# Side-chain substitutions in a minibinder against a Devosia response regulator

The target is a response regulator from Devosia sp., or possibly one domain of it: MTSTILILQNERLYADYVEQMFVELGFTVGGAFCTAGDAKRWLVDHEPDVAVIDAEVQDGDCIELARRLKARGVPFVVYSTVTPIGKSAHPLLSTGTFLKKPANRAALLASVTGVLDGSQA

The starting binder is a helical miniprotein of 68 residues: MLEEIKEVKKKLEEIYYKNPDNPLAREAYSQVKFYSKIIDAEDEEERRAILDFLSFALRYVERFVASQ

Predicted structure:
Amino acid sequence: MTSTILILQNERLYADYVEQMFVELGFTVGGAFCTAGDAKRWLVDHEPDVAVIDAEVQDGDCIELARRLKARGVPFVVYSTVTPIGKSAHPLLSTGTFLKKPANRAALLASVTGVLDGSQA
Amino acid sequence: MLEEIKEVKKKLEEIYYKNPDNPLAREAYSQVKFYSKIIDAEDEEERRAILDFLSFALRYVERFVASQ
């Protein structure tokens, strides 16, 4: 069974890198976007099984996107160089698992499979 | 591994200098500068992740910038 992943990263090159990585790991990439707006538009007609999102992208923070993912029951990993770690981070971003850039393939895969397995977070 | 990262960095910088107006070359240069600041990352897995990304960036930029 192939999981569909939504990717949102601040830089086009890094978004494409993460896309290629997950394709090689056996995922279907629903989309790899650089703005929360594009990701939200994609979500109108599609439903991913999991998302990997940056904390902040070209059009601002990802808090509203996280709200939509949570409302749909879509687990997500916050994959970012910005470390809003700890209990003082914004609550909606904190419902996802945080992973700091740069991470190798194994760490990214483990984070994604972890949130897929533990979708009650 | 540090030598491999330095070599990829040099190649990406050369592409940027030849193509300063190209958005992909500019992004790759920015990423090289960022990861160069954290190259002293403490473990081999972090350095491997940096090398993997920069190697991808080099192939990607070579394909879409140099092929023009």

The site on the target combines a helical stretch, bearing Arg12, Leu13, Tyr14, Asp16, Tyr17 and Gln20, with the loop residues Glu11, Thr81 and Lys101 to Asn104. The binder meets it with its second and third helices.

All structures here, and all gains, losses and neutral effects, are computed estimates rather than measurements. Each design is built on and compared with the reference, meaning the best binder so far, and its substitutions carry forward only if it becomes the new reference.

Design 1. K9M/Y60K changes binder Lys9, which has no steady target contact, and Tyr60, which lies against target Leu13 and Asp16 and hydrogen-bonds to the latter. Binding-wise, the variant is predicted to be improved, and it becomes the reference. Lys60 keeps both neighbours and forms a salt bridge with Asp16, while Met9 stays off the target. The charge pair is the likelier cause, though this design cannot separate the substitutions.

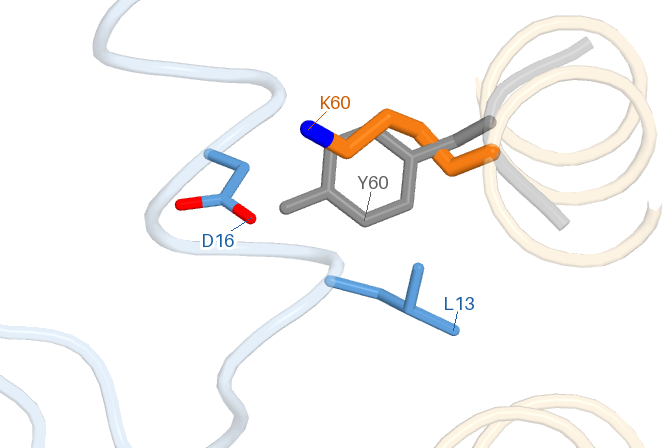
Y60K is shown beside target Leu13 and Asp16, with the old side chain gray, the new one orange and target residues blue. Throughout, dashed lines are the polar contacts of just the one model drawn; the text goes by what most predictions agree on, which may be fewer bonds.

Design 2. L24Y/A49I enlarges binder Leu24, which touches target Arg12 and Leu13, and Ala49, which rests on target Pro102 and Ala103. The variant's predicted affinity is lower than the reference's. Both new residues keep those partners and Ile49 adds target Asn104, but binder Tyr35 and Ile50 leave Pro102. The extra bulk may prop the surfaces apart.

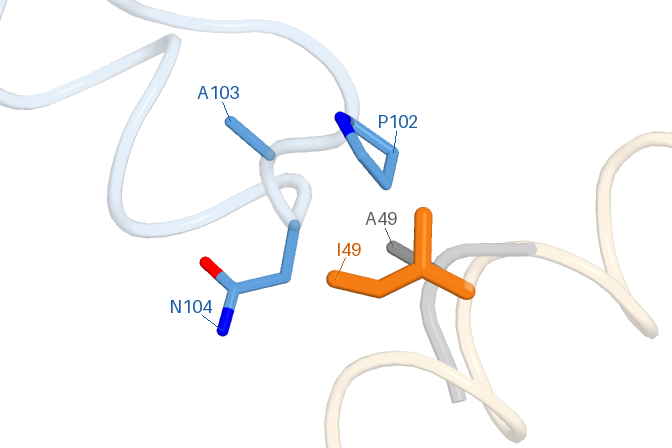
A49I is shown with target Pro102, Ala103 and Asn104.

Design 3. E45S shortens binder Glu45, a third-helix residue hydrogen-bonded to target Asn104. As for this substitution, the binder is predicted to end up binding about as well as before, and the reference stands. Ser45 also bonds to Asn104, suggesting that this contact needs no negative charge.

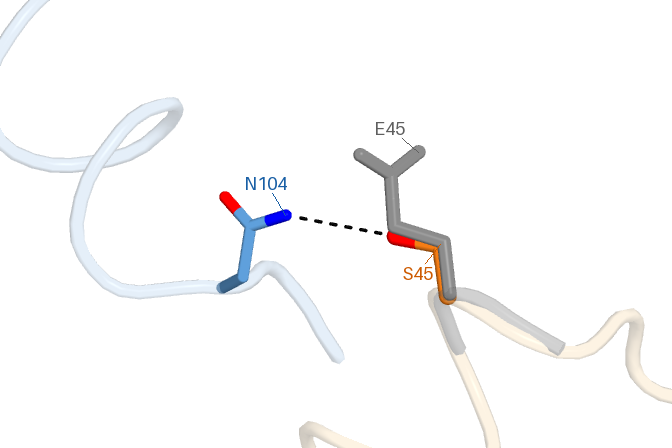
E45S is shown with target Asn104.

Design 4. F56W widens the ring of binder Phe56, which lies across target Asp16, Tyr17 and Gln20. With F56W, the binder may well bind less avidly, according to the prediction. Trp56 adds contact with target Leu13 and a hydrogen bond to Gln20, but binder Lys60 loses its salt bridge to Asp16. The larger ring seems to gain its contacts at a useful neighbour's expense.

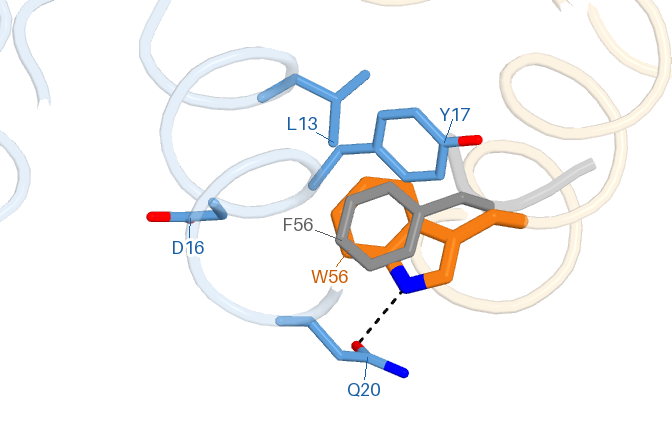
F56W is shown with target Leu13, Asp16, Tyr17 and Gln20.

Design 5. A28K puts a long, charged side chain in place of binder Ala28, which only grazes target Leu13 from the second helix. Predicted binding is severely impaired. Lys28 presses against Leu13, while binder Val61 loses that residue and binder Leu24 loses target Arg12. Lysine probably crowds the interface and brings a charge onto a nonpolar surface.

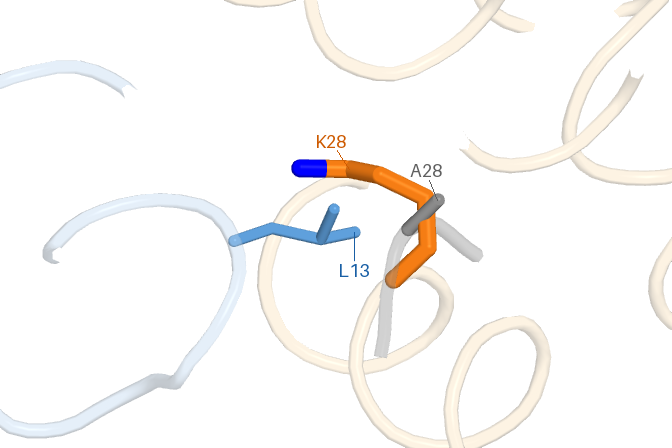
A28K is shown with target Leu13.

Design 6. F34Y adds a hydroxyl to binder Phe34, which sits against target Thr81. The variant's computed affinity is similar to that of the reference, which stays. Tyr34 makes the same contact, so the shared ring is presumably what serves here.

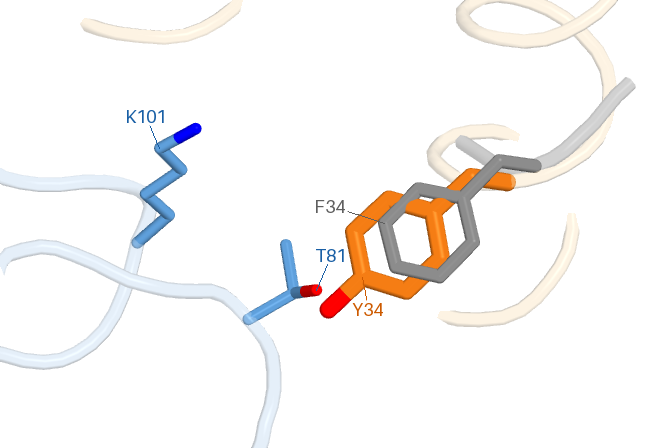
F34Y is shown with target Thr81 and Lys101.

Design 7. Y35H/D52E/F56L alters binder Tyr35, on target Pro102; Asp52, at the edge of target Tyr17; and Phe56, over target Asp16, Tyr17 and Gln20. As for this combination, the binder is expected to end up binding far worse. Glu52 gains a salt bridge to target Arg105, but His35 scarcely reaches Pro102 and Leu56 loses Asp16. Binder Ala49 also leaves target Pro102 and Ala103. The lost packing apparently outweighs the new charge pair.

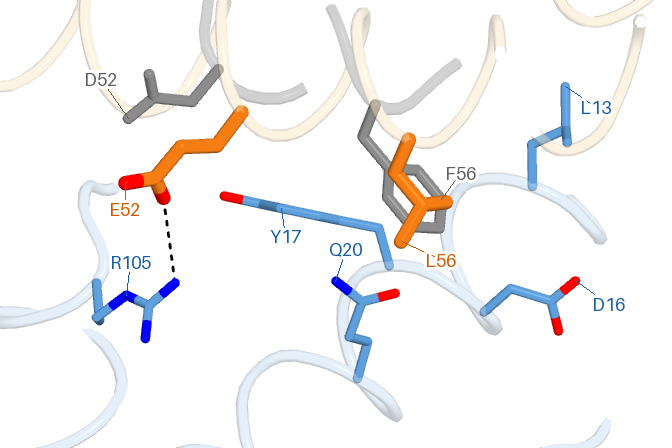
F56L and D52E are shown with target Leu13, Asp16, Tyr17, Gln20 and Arg105.

Design 8. D52E/F53M/A57G changes binder Phe53, nestled among target Leu13, Tyr14 and Tyr17, along with binder Asp52 and Ala57, which brush Tyr17 and Leu13 respectively. With these substitutions, the modelled binder may well hold the target less tightly. Met53 misses Leu13, as now does binder Val61, and Glu52 and Gly57 make only glancing contact. Losing the ring could be responsible, as could glycine's tendency to loosen a helix.

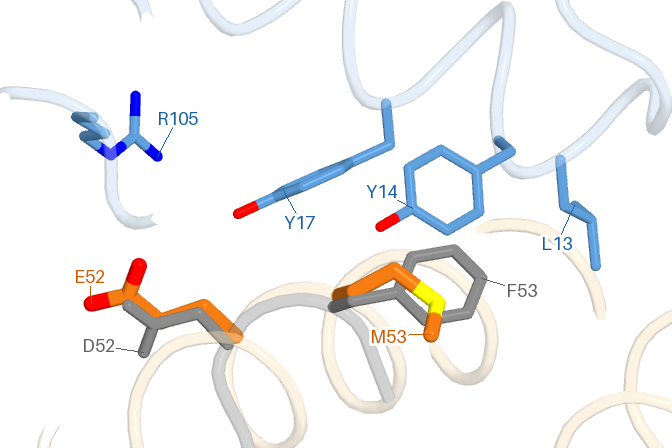
F53M and D52E are shown with target Leu13, Tyr14, Tyr17 and Arg105.

Design 9. Y35S/F56Q puts smaller polar residues in place of binder Tyr35, which covers target Pro102, and Phe56, which spans target Asp16, Tyr17 and Gln20. Binding-wise, the variant is predicted to be impaired. Ser35 has no lasting contact, and Gln56 retains only Tyr17. Neither seems able to replace the broad face of an aromatic ring.

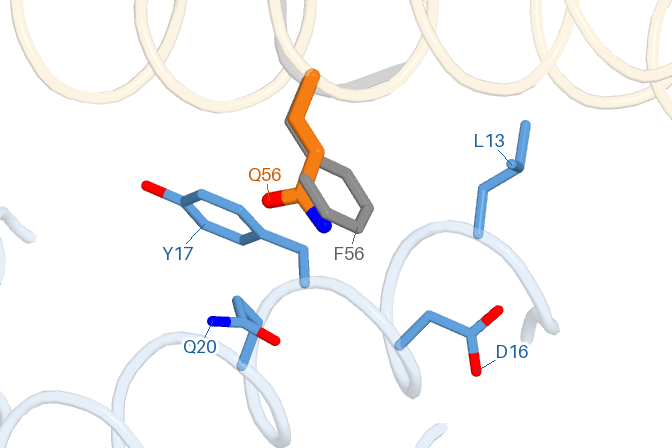
F56Q is shown with target Leu13, Asp16, Tyr17 and Gln20.

Design 10. E45M/V61A replaces binder Glu45, the hydrogen-bond partner of target Asn104, and Val61, which touches target Leu13. Against the reference, computed affinity is lower. The Met45 side chain merely skims Asn104 without the bond, and Ala61 falls short of the target. Either loss could account for the decline.

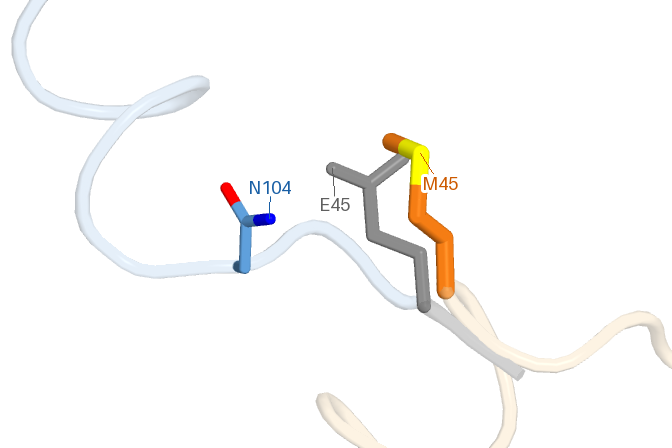
E45M is shown with target Asn104.

Design 11. Q31L makes binder Gln31, which hydrogen-bonds to target Glu11, nonpolar. As for Q31L, the binder ends up with better predicted binding and becomes the reference. Leu31 fits against target Glu11, Leu13 and Tyr14. Binder Tyr35 gains a hydrogen bond to Tyr14, and a close approach of like charges between binder Glu27 and Glu11 disappears. This spot appears to reward hydrophobic packing more than the original polar bond.

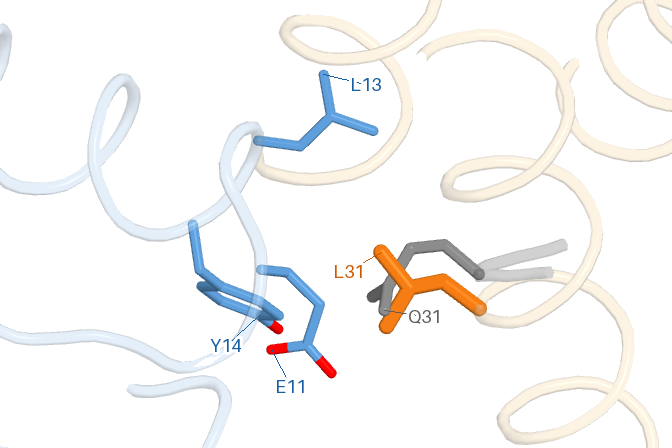
Q31L is shown with target Glu11, Leu13 and Tyr14.

Design 12. E45T/K60Y changes binder Glu45, now only just reaching target Asn104, and Lys60, salt-bridged to target Asp16. With this pair, the prediction is that the binder may well bind less avidly. Thr45 remains marginal, while Tyr60 touches target Leu13 and Asp16 but offers a neutral hydrogen bond in place of the bridge. Together with design 1, this suggests that Asp16 prefers a positive partner.

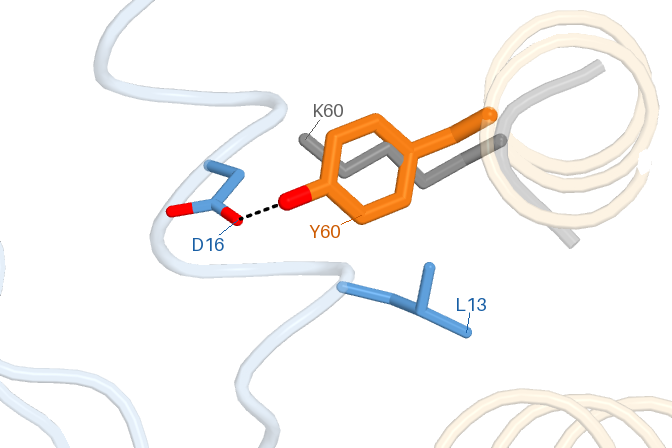
K60Y is shown with target Leu13 and Asp16.

Design 13. E3R/A41G/I50L alters binder Glu3 and Ala41, neither in steady contact with the target, and Ile50, which leans on target Pro102. Predicted binding is improved, and this becomes the reference. Leu50 still meets Pro102, while Arg3 and Gly41 remain out of contact. The contacts do not explain the gain, and no single substitution can be credited.

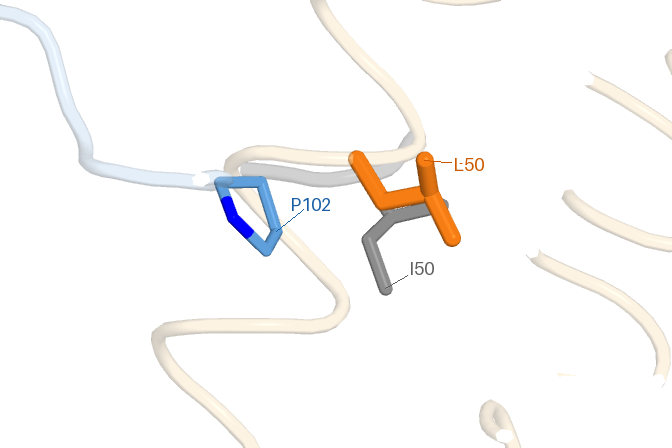
I50L is shown with target Pro102.

Design 14. Y35W/F56L/A57L changes binder Tyr35, which bonds to target Tyr14 and covers Pro102; Phe56, on target Asp16, Tyr17 and Gln20; and Ala57, on target Leu13. The variant's predicted affinity is far below the reference's. Trp35 spreads over target Thr81, Lys101 and Pro102 without the Tyr14 bond, Leu56 keeps only Tyr17, and Leu57 stays on Leu13. Binder Leu31 also loses Tyr14, so a poorer fit along the target helix is a plausible cause.

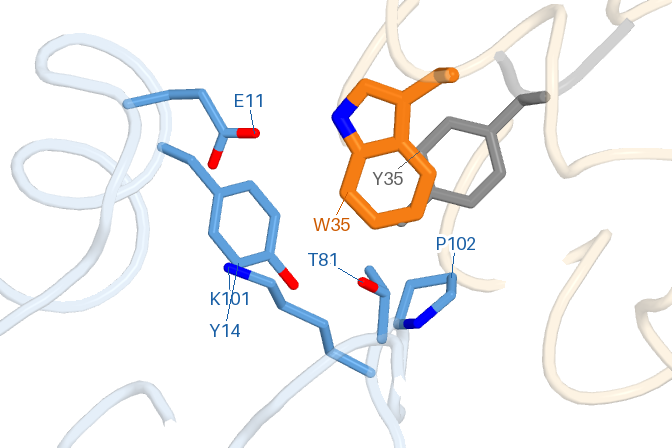
Y35W is shown with target Glu11, Tyr14, Thr81, Lys101 and Pro102.

Design 15. P23A/E44R replaces binder Pro23 in the second helix and Glu44 in the third, both without stable target contacts. As for this pair, the binder is expected to bind about as well as before, and neither substitution is kept. Ala23 and Arg44 likewise miss the target, which probably explains the neutral result.

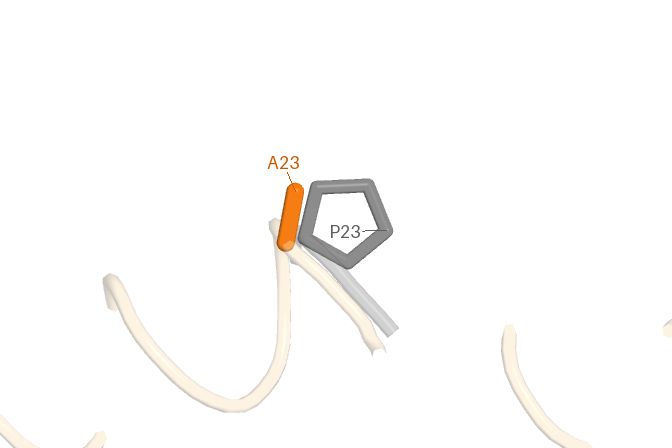
P23A is shown, with no target residue near enough to draw.

Design 16. F34Y returns on the current reference, where binder Phe34 still rests against target Thr81. With F34Y, the modelled binder may well bind just as before, and phenylalanine stays. This time Tyr34 hydrogen-bonds to the Thr81 backbone. Such a bond may only repay the cost of taking its polar groups away from water.

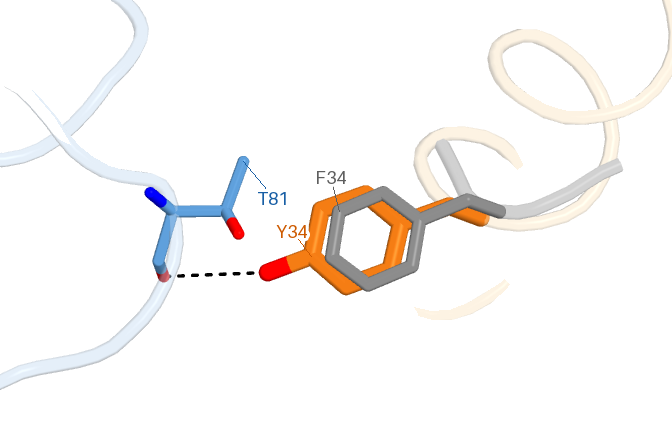
F34Y is shown with target Thr81.

Design 17. D21R reverses the charge of binder Asp21, a loop residue with no regular target partner. Binding-wise, the variant is predicted to be unchanged, so the reference remains. Arg21 finds no partner either, and the charge is probably too remote to matter.

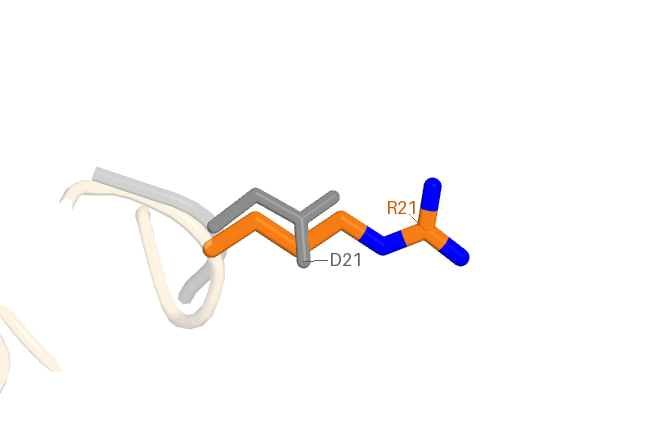
D21R is shown, with no target residue close enough to appear.

Design 18. Y35E/A49F/K60Y replaces binder Tyr35, on target Tyr14 and Pro102; Ala49, against target Pro102 to Asn104; and Lys60, on target Leu13 and Asp16. Computed affinity is much lower than the reference's. Glu35 loses contact, Phe49 sits on target Tyr17 and Ala103, and Tyr60 trades the salt bridge for a hydrogen bond. Binder Phe34 and Leu50 also leave target Thr81 and Pro102 respectively, suggesting that the binder is displaced from these loops.

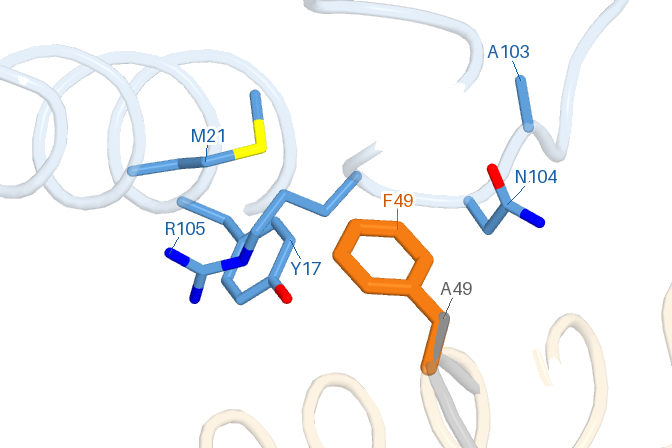
A49F is shown with target Tyr17, Met21, Ala103, Asn104 and Arg105, with the old binder laid onto the new pose.

Design 19. F56L alone removes the ring of binder Phe56 from target Asp16, Tyr17 and Gln20. As for F56L, the binder is predicted to end up binding worse. Leu56 reaches only Tyr17, so hydrophobicity without the ring's breadth seems insufficient. This substitution probably contributes to the larger losses in designs 7 and 14.

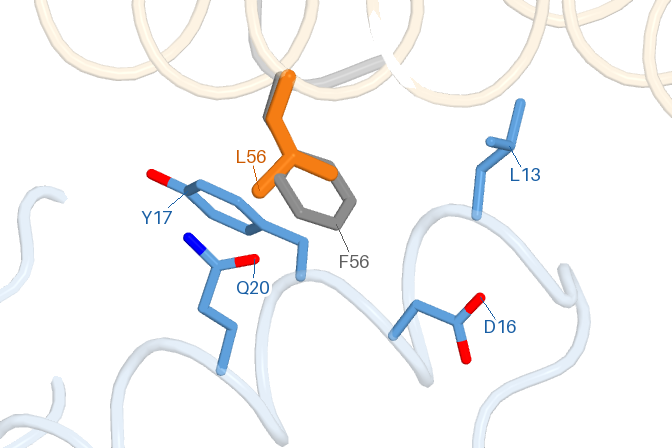
F56L is shown with target Leu13, Asp16, Tyr17 and Gln20.

The best binder overall is design 13, which carries E3R/K9M/Q31L/A41G/I50L/Y60K. Its interface is modelled with confidence, and it is predicted to bind far better than the starting binder.

Its sequence is: MLREIKEVMKKLEEIYYKNPDNPLAREAYSLVKFYSKIIDGEDEEERRALLDFLSFALRKVERFVASQ

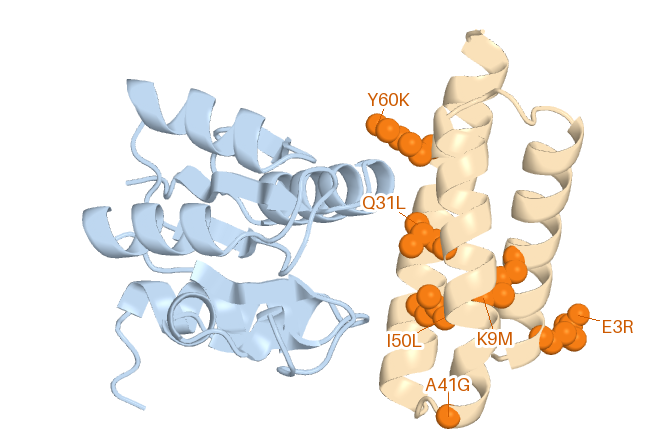
The final complex is shown with the target pale blue, the binder pale orange and the side chains that differ from the start as orange spheres.

For this target, the predictions favor close hydrophobic cover of its Leu13, Tyr14 and Tyr17, with a positive charge beside its Asp16. On the binder, the clearest preferences are leucine at 31 and phenylalanine at 56, where both tryptophan and leucine fare worse. Combined substitutions also point to lysine at 60 and, less directly, to keeping Phe53 and Val61.

Around target Pro102, the predictions favor binder Tyr35, which also hydrogen-bonds to target Tyr14, a small residue such as alanine at 49, and an aliphatic one such as leucine at 50, though none of these is tested alone. Binder position 34 accepts phenylalanine or tyrosine, and 45 accepts glutamate or serine.

The changes to avoid on the binder appear to be a long, charged side chain at 28, added bulk at 49, and removal of the aromatic rings over the target's helix. A new hydrogen bond or salt bridge brings no predicted benefit in the designs where established packing or the charge pair with target Asp16 is sacrificed at those key positions.